The starting binder was a nanobody, a single antibody domain of 125 residues, and the target was a glycoside hydrolase from Mycobacterium gordonae, possibly only one domain of the full protein. Both chains were numbered sequentially from the first residue shown.

Target sequence: MQRDTILAARAVSAAFPEIRTIGGVRPDSLKWHPNGQAIDVMIPDPTSAHGKALGDAVMRFAMAHRQQFNINHVIWQQTIHNPDGSSSLMENRGSATQNHMDHVHIATNGGGFPHGGESYRL

Starting binder sequence: QVQLVESGGGSVQAGGSLRLSCVASGDIEGVVFMGWFRQAPGKEREGVAALNTFIGSTYYADSVKGRFTVSLDNAKNTVYLQMNSLKPEDTALYYCAATKDPRARRLTASDYYYWGQGTQVTVSA

Structure prediction before any mutation:
């Protein structure tokens, strides 16, 4: 994963102990995951009131740190959130997973692949 | 810049209660933990209670569990410390603190970057 994406993943893991799985690089038709610019923060029990509140908190945390993580966008519950504070409802893609109802998608502008020795302080 | 202003300190007899307040202002977006620390004369500053501002999880020193409650009013950007069943050993200068570091140890003072001026709590026997 690229520098900014690593920073975001580590920060989410530290702030949210209930998060057990963060997906990174994977095949995708869009560039974000294949290019190491996105993570999927998997929300336990995502349809429950607690799961929805946890996903909301992860989304708000990422957006609150958008300068530090160099955020391009965040997607949660079929809604894309942009760094300028705007958001919009996305088209229905047919499944809960494709509509981001079970994970928070966090995309960064990348920052390049690590060389070692980089500081990830917030 | 994060500014923290404590209030609510005072003198109380053992067994009494006090409620401390800490108003946060400035660039508070991104504050991940807020907490209360205390320092008695001649002692090191110690963690009392803290909370995660995004999920509401709370953390307490063993010496105050069951007696103290930390809470957050998001609308007022105010963190409270409700102190019940106060003991003379709770006498200290109480500080509000905040950090934007998600890796902060919840009750470790050196991991907090923003501090109030402190409010005195005195518990008489």
């Amino acid at each position: 994963m690229q520098r900014d994406t690593i920073l975001a993943a580590r920060a989410v893991s530290a702030a949210f102990p209930e998060i057990r799985t963060i997906g990174g690089v994977r095949p995708d038709s869009l560039k974000w995951h294949p290019n190491g610019q996105a993570i999927d923060v998997m929300i336990p029990d995502p349809t429950s009131a607690h799961g929805k509140a946890l996903g909301d908190a992860v989304m708000r945390f990422a957006m609150a740190h958008r300068q530090q993580f160099n955020i391009n966008h965040v997607i949660w519950q079929q809604t894309i959130h942009n760094p300028d504070g705007s958001s919009s409802l996305m088209e229905n893609r047919g499944s809960a997973t494709q509509n981001h109802m079970d994970h928070v998608h966090i995309a960064t502008n990348g920052g390049g692949f690590p060389h070692g020795g980089e500081s990830y302080r917030l | 810049q994060v500014q923290l202003v404590e209030s609510g300190g005072g003198s109380v007899q053992a067994g009494g209660s006090l409620r401390l307040s800490c108003v946060a202002s400035g660039d508070i977006e991104g504050v991940v933990f807020m907490g209360w620390f205390r320092q008695a004369p001649g002692k090191e500053r110690e963690g009392v209670a803290a909370l995660n501002t995004f999920i509401g999880s709370t953390y307490y020193a063993d010496s105050v569990k069951g007696r103290f409650t930390v809470s957050l009013d998001n609308a007022k950007n105010t963190v409270y410390l409700q102190m019940n069943s106060l003991k003379p050993e709770d006498t200290a200068l109480y500080y509000c603190a905040a950090t934007k570091d998600p890796r902060a140890r919840r009750l470790t003072a050196s991991d907090y970057y923003y501090w109030g001026q402190g409010t005195q709590v005195t518990v008489s026997a």

The site on the target was a mostly helical surface. One helical stretch supplied Leu7, Arg10, Ala11, Ala14 and Ala15, and a second ran from His50 to Phe69. Loop residues Phe16, Pro17 and Glu18 lay beside the first, and Tyr120, Arg121 and Leu122 came from the end of the chain. It was a surface of small alanines and exposed aromatics, with charged residues around them.

The binder met it with all three of its variable loops. In CDR1, Glu29 packed on target Ala64 and formed a salt bridge with target Arg66, while the backbone of Gly30 hydrogen-bonded to His65. In CDR2, the Asn52 side chain hydrogen-bonded to the backbone of Ala15, Phe54 sat among Phe16, Arg60, Phe61 and Ala64, and Ile55 also touched Phe16. In CDR3, Pro102 packed on Ala11, Ala15, Phe61 and Leu122. The side chains of Arg103 and Arg106 hydrogen-bonded to the backbones of Tyr120 and Ala14, respectively.

Every structure and every binding result in these notes came out of a computer model; none was measured at the bench.

Each mutant below was built on the template, meaning the best design so far, and compared with it.

The first mutant examined the swaps Phe54→His and Arg103→Asp together. Predicted binding to the target was greatly diminished by the pair. In the template, Phe54 filled the aromatic part of the site and Arg103 packed on target Ala14 while reaching the Tyr120 backbone. The model gave no reliable placement for the mutant, so its new contacts are unknown. One plausible reason is that histidine is smaller and more polar than phenylalanine, but the pair did not show which swap did the harm. The template stayed as it was.

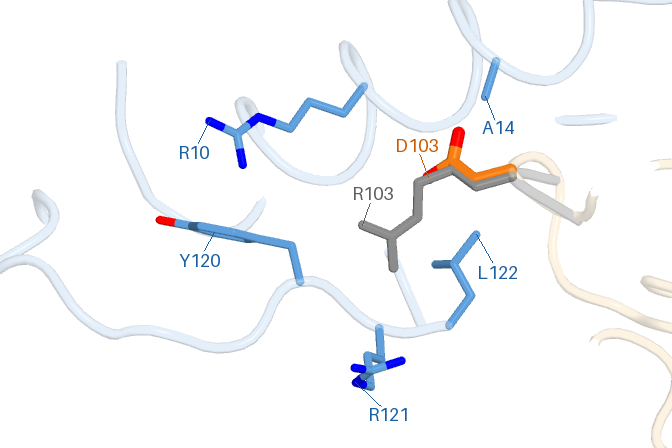
Close-up of Arg103→Asp, laid onto the earlier design's pose, with the old side chain in gray, the new one in orange and target residues including Ala14, Tyr120 and Arg121 in blue. Each close-up shows one of several predicted models, with close polar atoms joined by dashes; the discussion ignores those that don't recur across predictions.

Carrying Val32→Leu and Phe54→Leu, the next mutant was modelled as forming a much weaker interaction with the target than the template did. Val32, in CDR1, had only grazed Ala15 and Phe61, whereas Phe54 was a central contact. Leucine at 54 remained greasy but lost the aromatic ring, which may have mattered beside Phe16 and Phe61. No dependable pose emerged, and the two effects could not be separated. The template was kept.

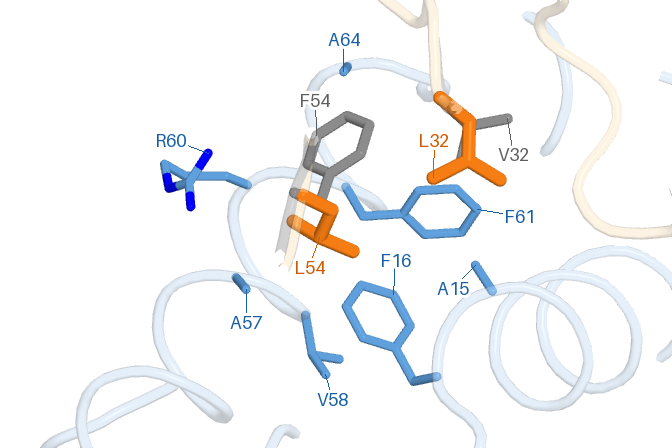
Close-up of Phe54→Leu and Val32→Leu, laid onto the earlier design's pose, with target residues including Phe16, Arg60, Phe61 and Ala64.

If Glu29→His and Phe54→Met were introduced into the binder, binding was predicted to weaken severely. The first swap removed a negative charge that had paired with target Arg66; the second replaced an aromatic ring with a flexible, non-aromatic chain. Either loss could have contributed, and the model's uncertain placement left no contacts to decide between them. The template did not change.

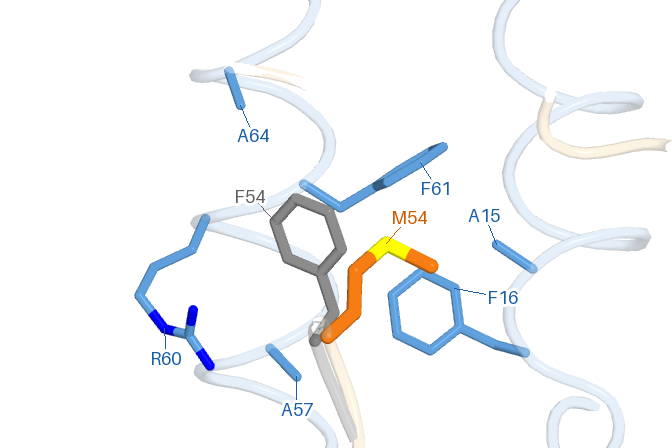
Close-up of Phe54→Met, laid onto the earlier design's pose, with target residues including Phe16, Arg60, Phe61 and Ala64.

In our computational screen, Arg106→Met was predicted to weaken binding, plainly though not drastically. Here a single swap gave a cleaner lesson. The Arg106 side chain had hydrogen-bonded to the backbone of target Ala14; Met106 made no lasting contact with the target, and neighboring Arg103 also lost its packing on Ala14. The likely reason is that methionine's side chain cannot replace that polar hydrogen bond. The template still carried Arg106.

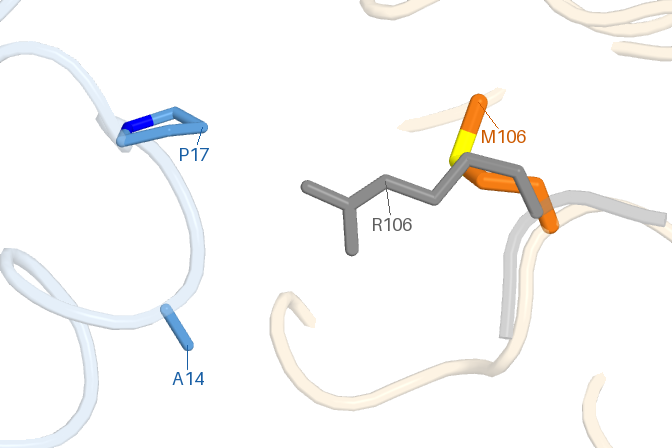
Close-up of Arg106→Met, with target residues Ala14 and Pro17.

Gly30→Val with Lys100→Ile in the binder: likely on par with the template. The backbone at position 30 kept its hydrogen bond to target His65, which makes sense because that bond did not depend on the side chain. At 100, in CDR3, lysine had only brushed His65 and Leu122, and isoleucine did the same. Binder Asp101 gained a salt bridge with target Arg121, yet no overall benefit was predicted. The swaps were not carried forward.

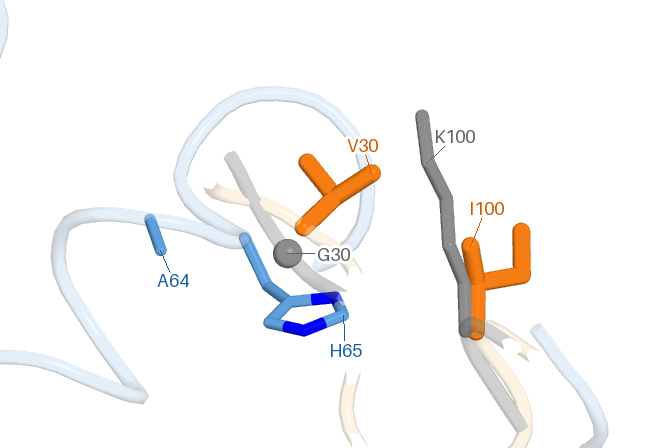
Close-up of Gly30→Val and Lys100→Ile, with target residues Ala64 and His65.

Probably, Glu29→Asp with Pro102→Met left the binder holding the target far less tightly. Aspartate kept the negative charge of glutamate but was shorter, which may have made Arg66 harder to reach. At 102, proline had packed on Ala11, Ala15, Phe61 and Leu122, and methionine offered a longer, more flexible side chain. The mutant's pose was too uncertain to read, so blame could not be assigned. The template remained in place.

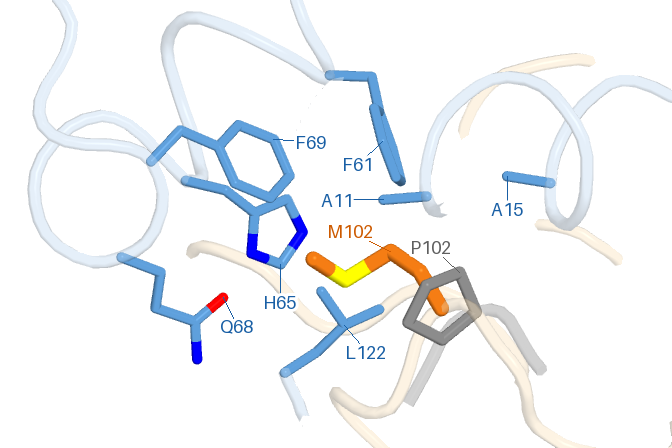
Close-up of Pro102→Met, with target residues including Ala11, Ala15, Phe61 and Leu122.

Here Phe54→Leu was examined alone. Predicted binding was greatly diminished by it. This isolated one half of an earlier pair and showed that the leucine swap was enough for a severe loss by itself. Phe54 had touched Phe16, Arg60, Phe61 and Ala64, and its backbone had hydrogen-bonded to Arg60. Leucine was still hydrophobic, so the missing aromatic ring is a reasonable explanation, although the model offered no trustworthy new pose to confirm it. Phe54 stayed in the template.

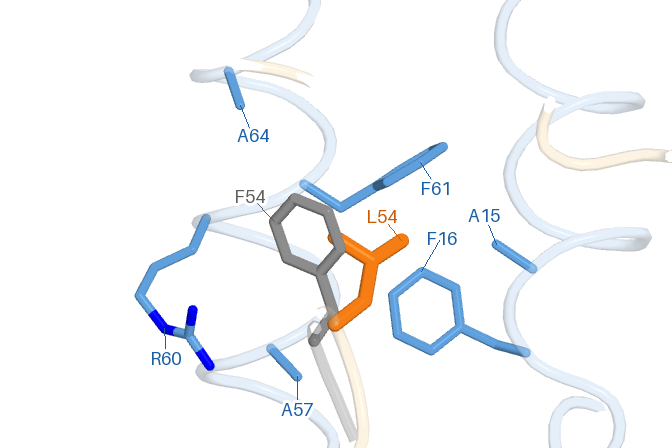
Close-up of Phe54→Leu, laid onto the earlier design's pose, with target residues including Phe16, Arg60, Phe61 and Ala64.

Carrying Arg106→Ala, the binder was expected to interact with the target far more weakly than the template. Alanine cut the side chain back to a single methyl group, too short and too nonpolar to supply the hydrogen bond to the Ala14 backbone. The predicted loss was larger than with methionine at the same position. Why it was so much larger could not be read from contacts, since the mutant's placement was not dependable. Arg106 was retained.

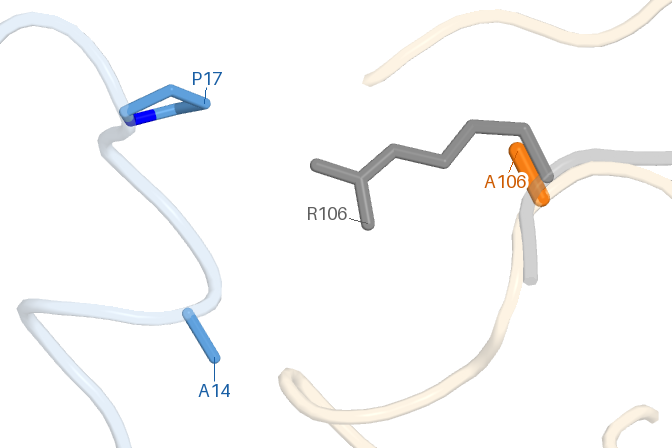
Close-up of Arg106→Ala, with target residues Ala14 and Pro17.

If Ile55→Pro and Pro102→Ile were introduced together, binding was predicted to weaken severely. Ile55, in CDR2, had packed on Phe16, and Pro102 had packed on Ala11, Ala15, Phe61 and Leu122. Both replacements were hydrophobic, so polarity was not the obvious problem; proline's rigidity in a CDR2 loop is one possible cause. The pose was unresolved and the pair was never split, so that remains a guess. The template was unchanged.

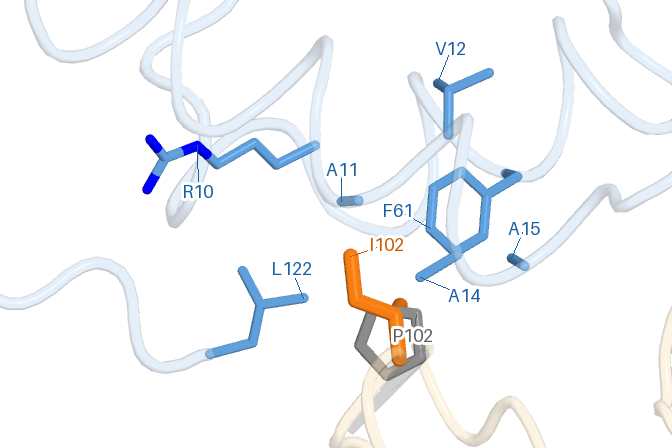
Close-up of Pro102→Ile, laid onto the earlier design's pose, with target residues including Ala11, Ala15, Phe61 and Leu122.

In our computational screen, Gly30→Arg with Pro102→Trp was predicted to strengthen binding, by a plain margin. Arg30 packed on target Ala64 and His65, where glycine had offered only its backbone. Trp102 packed on Leu7, Ala11, Ala14 and Phe61, and Ile55 gained contacts with His50, Ala53 and Leu54. Arg103 lost its packing on Ala14. Larger side chains probably covered more of the surface, but the credit belongs to the pair. Both swaps were carried into the new template.

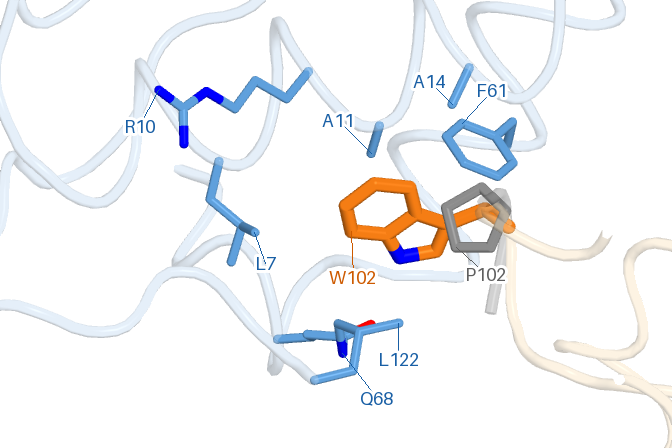
Close-up of Pro102→Trp, with target residues including Leu7, Ala11, Ala14 and Phe61.

Asn52→Thr with Arg106→Lys in the binder: likely a far poorer binder than the new template. Both original side chains had hydrogen-bonded to target backbone, Asn52 at Ala15 and Arg106 at Ala14. Threonine and lysine can also form hydrogen bonds, so the general ability was not lost; differences in size and shape may have spoiled the fit. The model found no convincing pose, and neither swap was tested alone. The template stood.

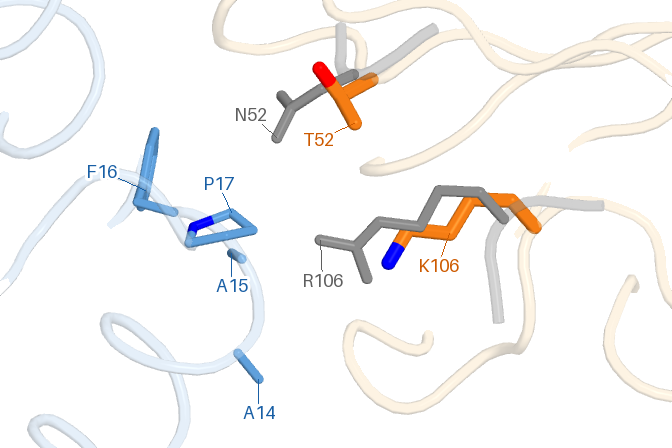
Close-up of Arg106→Lys and Asn52→Thr, with target residues Ala14, Ala15, Phe16 and Pro17.

Probably, Glu29→Asp with Arg103→Lys left the binder holding the target much less tightly. In this template Arg103 had no lasting contact with the target, while Glu29 still packed on Ala64 and paired with Arg66. That makes the shorter aspartate the more natural suspect, but it is only a suspicion: the swaps came together and the resulting pose was unclear. Neither was kept.

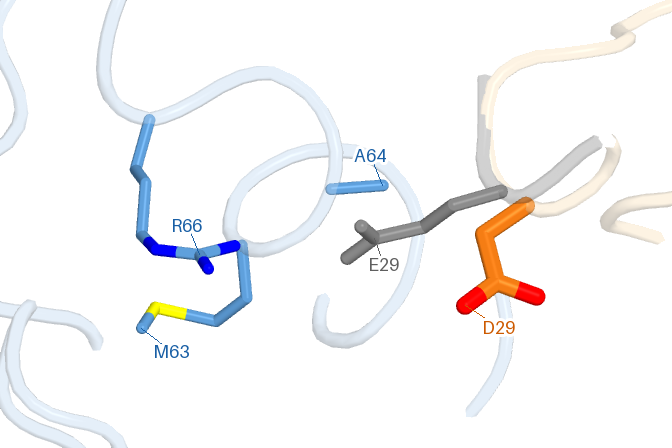
Close-up of Glu29→Asp, laid onto the earlier design's pose, with target residues Met63, Ala64 and Arg66.

Here Phe54→His was examined again, now with Asp101→Asn. Predicted binding was greatly diminished by the pair. Phe54 had by this stage added His65 to its contacts with Phe16, Arg60, Phe61 and Ala64, while Asp101 had no steady partner on the target. Histidine's greater polarity may have suited this largely hydrophobic pocket poorly, but it had still not been tried alone, and no reliable pose was available. The template kept Phe54 and Asp101.

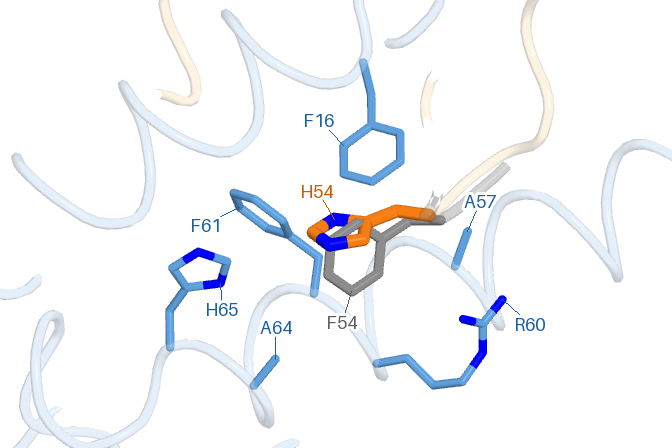
Close-up of Phe54→His, laid onto the earlier design's pose, with target residues including Phe16, Arg60, Phe61 and His65.

Carrying Ile55→Arg, the binder was modelled as forming a stronger interaction with the target than the template, a plain gain. Ile55 had packed on Phe16, His50, Ala53, Leu54 and Ala57. Arg55 gave up His50 and Ala53, kept the other three, and added a salt bridge with target Glu18. The likely benefit was the pairing of opposite charges while much of the packing survived. As a single swap, it earned the credit itself, and Arg55 joined the template.

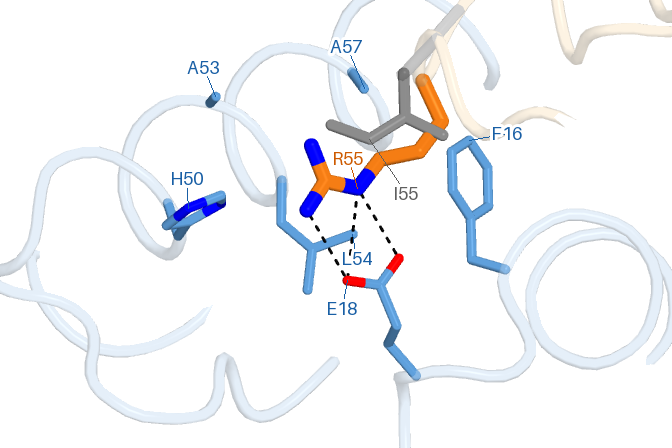
Close-up of Ile55→Arg, with target residues including Phe16, Glu18, Leu54 and Ala57.

If Phe54→Trp was introduced, binding was predicted to weaken severely. Tryptophan is aromatic, so an aromatic ring alone was evidently not sufficient at this position. Its larger bulk probably did not fit among Phe16, Arg60, Phe61, Ala64 and His65, though the model gave no dependable new pose to show a clash. The template held on to Phe54.

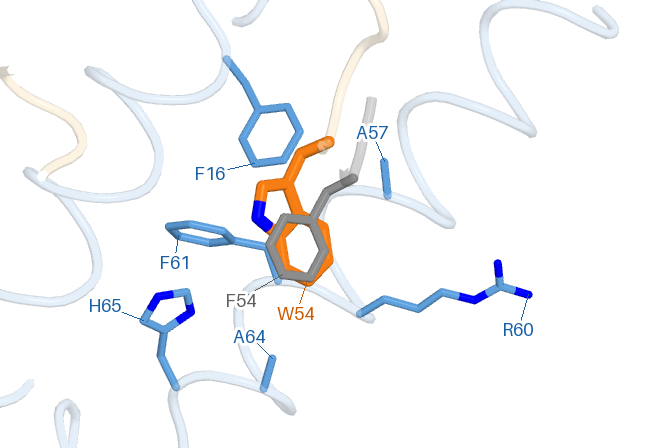
Close-up of Phe54→Trp, with target residues including Phe16, Arg60, Phe61, Ala64 and His65.

In our computational screen, Phe54→Trp combined with Trp102→Arg was predicted to weaken binding greatly. The swap at 54 had already been enough for a severe loss, so this mutant said little about arginine at 102. Trp102 had packed on Leu7, Ala11, Ala14 and Phe61, and a charged side chain may have been less at home there, but no clear pose supported that reading. Both original residues stayed in the template.

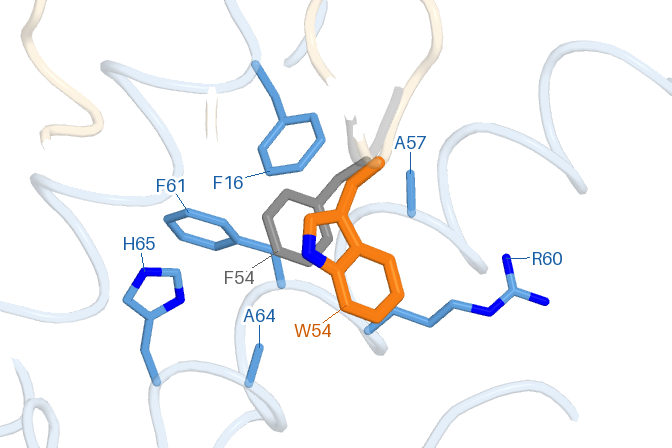
Close-up of Phe54→Trp, laid onto the earlier design's pose, with target residues including Phe16, Arg60, Phe61 and His65.

Ser57→Thr with Arg103→Tyr in the binder: likely a better binder than the template, by a plain margin. At 57, in CDR2, both residues only grazed target Glu18. At 103 the change was visible: arginine had held nothing steadily, whereas Tyr103 packed on Ala14 and Arg121, and its side chain hydrogen-bonded to the Tyr120 backbone. Trp102 also gained Leu122. Tyrosine's mix of aromatic surface and a polar hydroxyl probably suited this spot, although the contribution of Thr57 was not isolated. Both swaps entered the template.

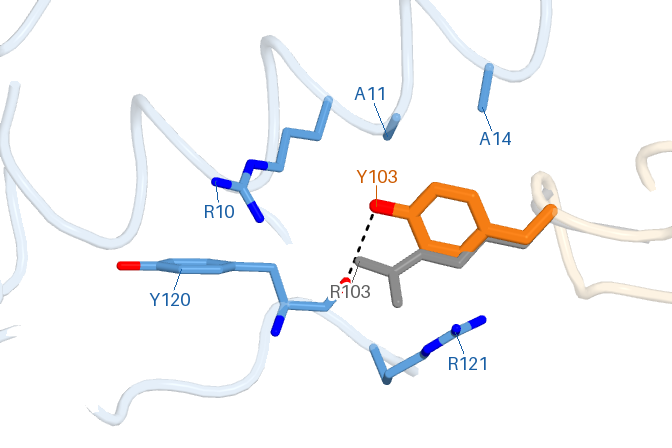
Close-up of Arg103→Tyr, with target residues including Ala14, Tyr120 and Arg121.

Probably, Arg55→Lys left the binder holding the target much less tightly. Lysine is also positively charged, so charge alone did not account for arginine's value opposite Glu18. Arginine's larger, flatter end group may have served both the salt bridge and the packing on Phe16, Leu54 and Ala57 better. The size of the predicted loss was still surprising, and without a trustworthy pose the contacts did not explain it. Arg55 was retained.

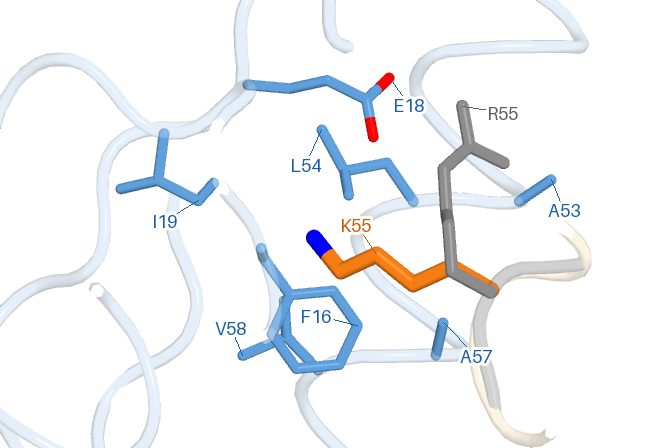
Close-up of Arg55→Lys, laid onto the earlier design's pose, with target residues including Phe16, Glu18, Leu54 and Ala57.

The best design overall was therefore the template carrying Gly30→Arg, Ile55→Arg, Ser57→Thr, Pro102→Trp and Arg103→Tyr. It was predicted to bind far better than the starting nanobody, with a confidently modelled interface.

Final binder sequence: QVQLVESGGGSVQAGGSLRLSCVASGDIERVVFMGWFRQAPGKEREGVAALNTFRGTTYYADSVKGRFTVSLDNAKNTVYLQMNSLKPEDTALYYCAATKDWYARRLTASDYYYWGQGTQVTVSA

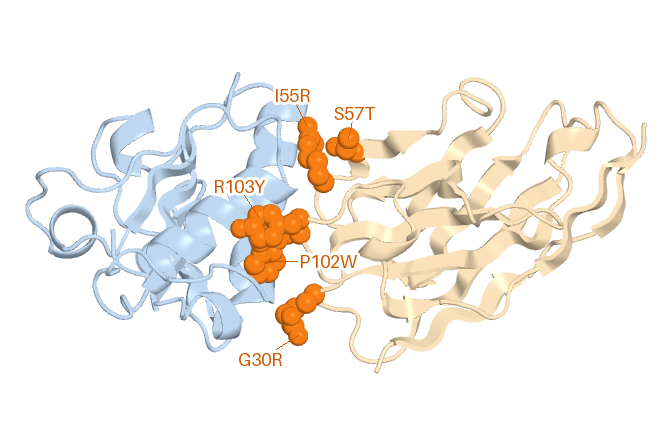
The whole final complex, with the target in pale blue, the binder in pale orange and the side chains that differ from the start as orange spheres.

What, then, did this target want from a binder, as far as the predictions go? They favored phenylalanine at 54, set among Phe16, Arg60, Phe61, Ala64 and His65. Leucine and tryptophan each failed there alone, which suggested a need for an aromatic ring of limited size; histidine and methionine failed only in pairs, so the evidence against them was weaker.

At 55 they favored arginine, which joined a salt bridge to Glu18 with packing on Phe16, Leu54 and Ala57. Isoleucine was serviceable but weaker, and lysine was a poor substitute. At 106 they favored keeping arginine for its hydrogen bond to the Ala14 backbone: methionine and alanine both lost ground alone, while lysine was tried only beside another swap.

Other lessons carried more doubt. Tryptophan at 102, which in the final model lay against Ala11, Phe61, His65, Phe69 and Leu122, arrived together with Arg30. Tyrosine at 103, reaching Ala14, Arg121 and the Tyr120 backbone, arrived with Thr57. Each pair was favored, but no member was proven separately. Glu29, facing Arg66, and Asn52, bonded to the Ala15 backbone, were best left alone, since every mutant that changed them was predicted to do much worse, though always with a second swap present.

In short, the predictions favored a well-fitted aromatic at the center, broad side chains over the alanine-rich helix, arginine opposite Glu18, and polar side chains that reach exposed backbone. They advised against resizing Phe54, against treating lysine as equal to arginine at 55, and against trimming Arg106.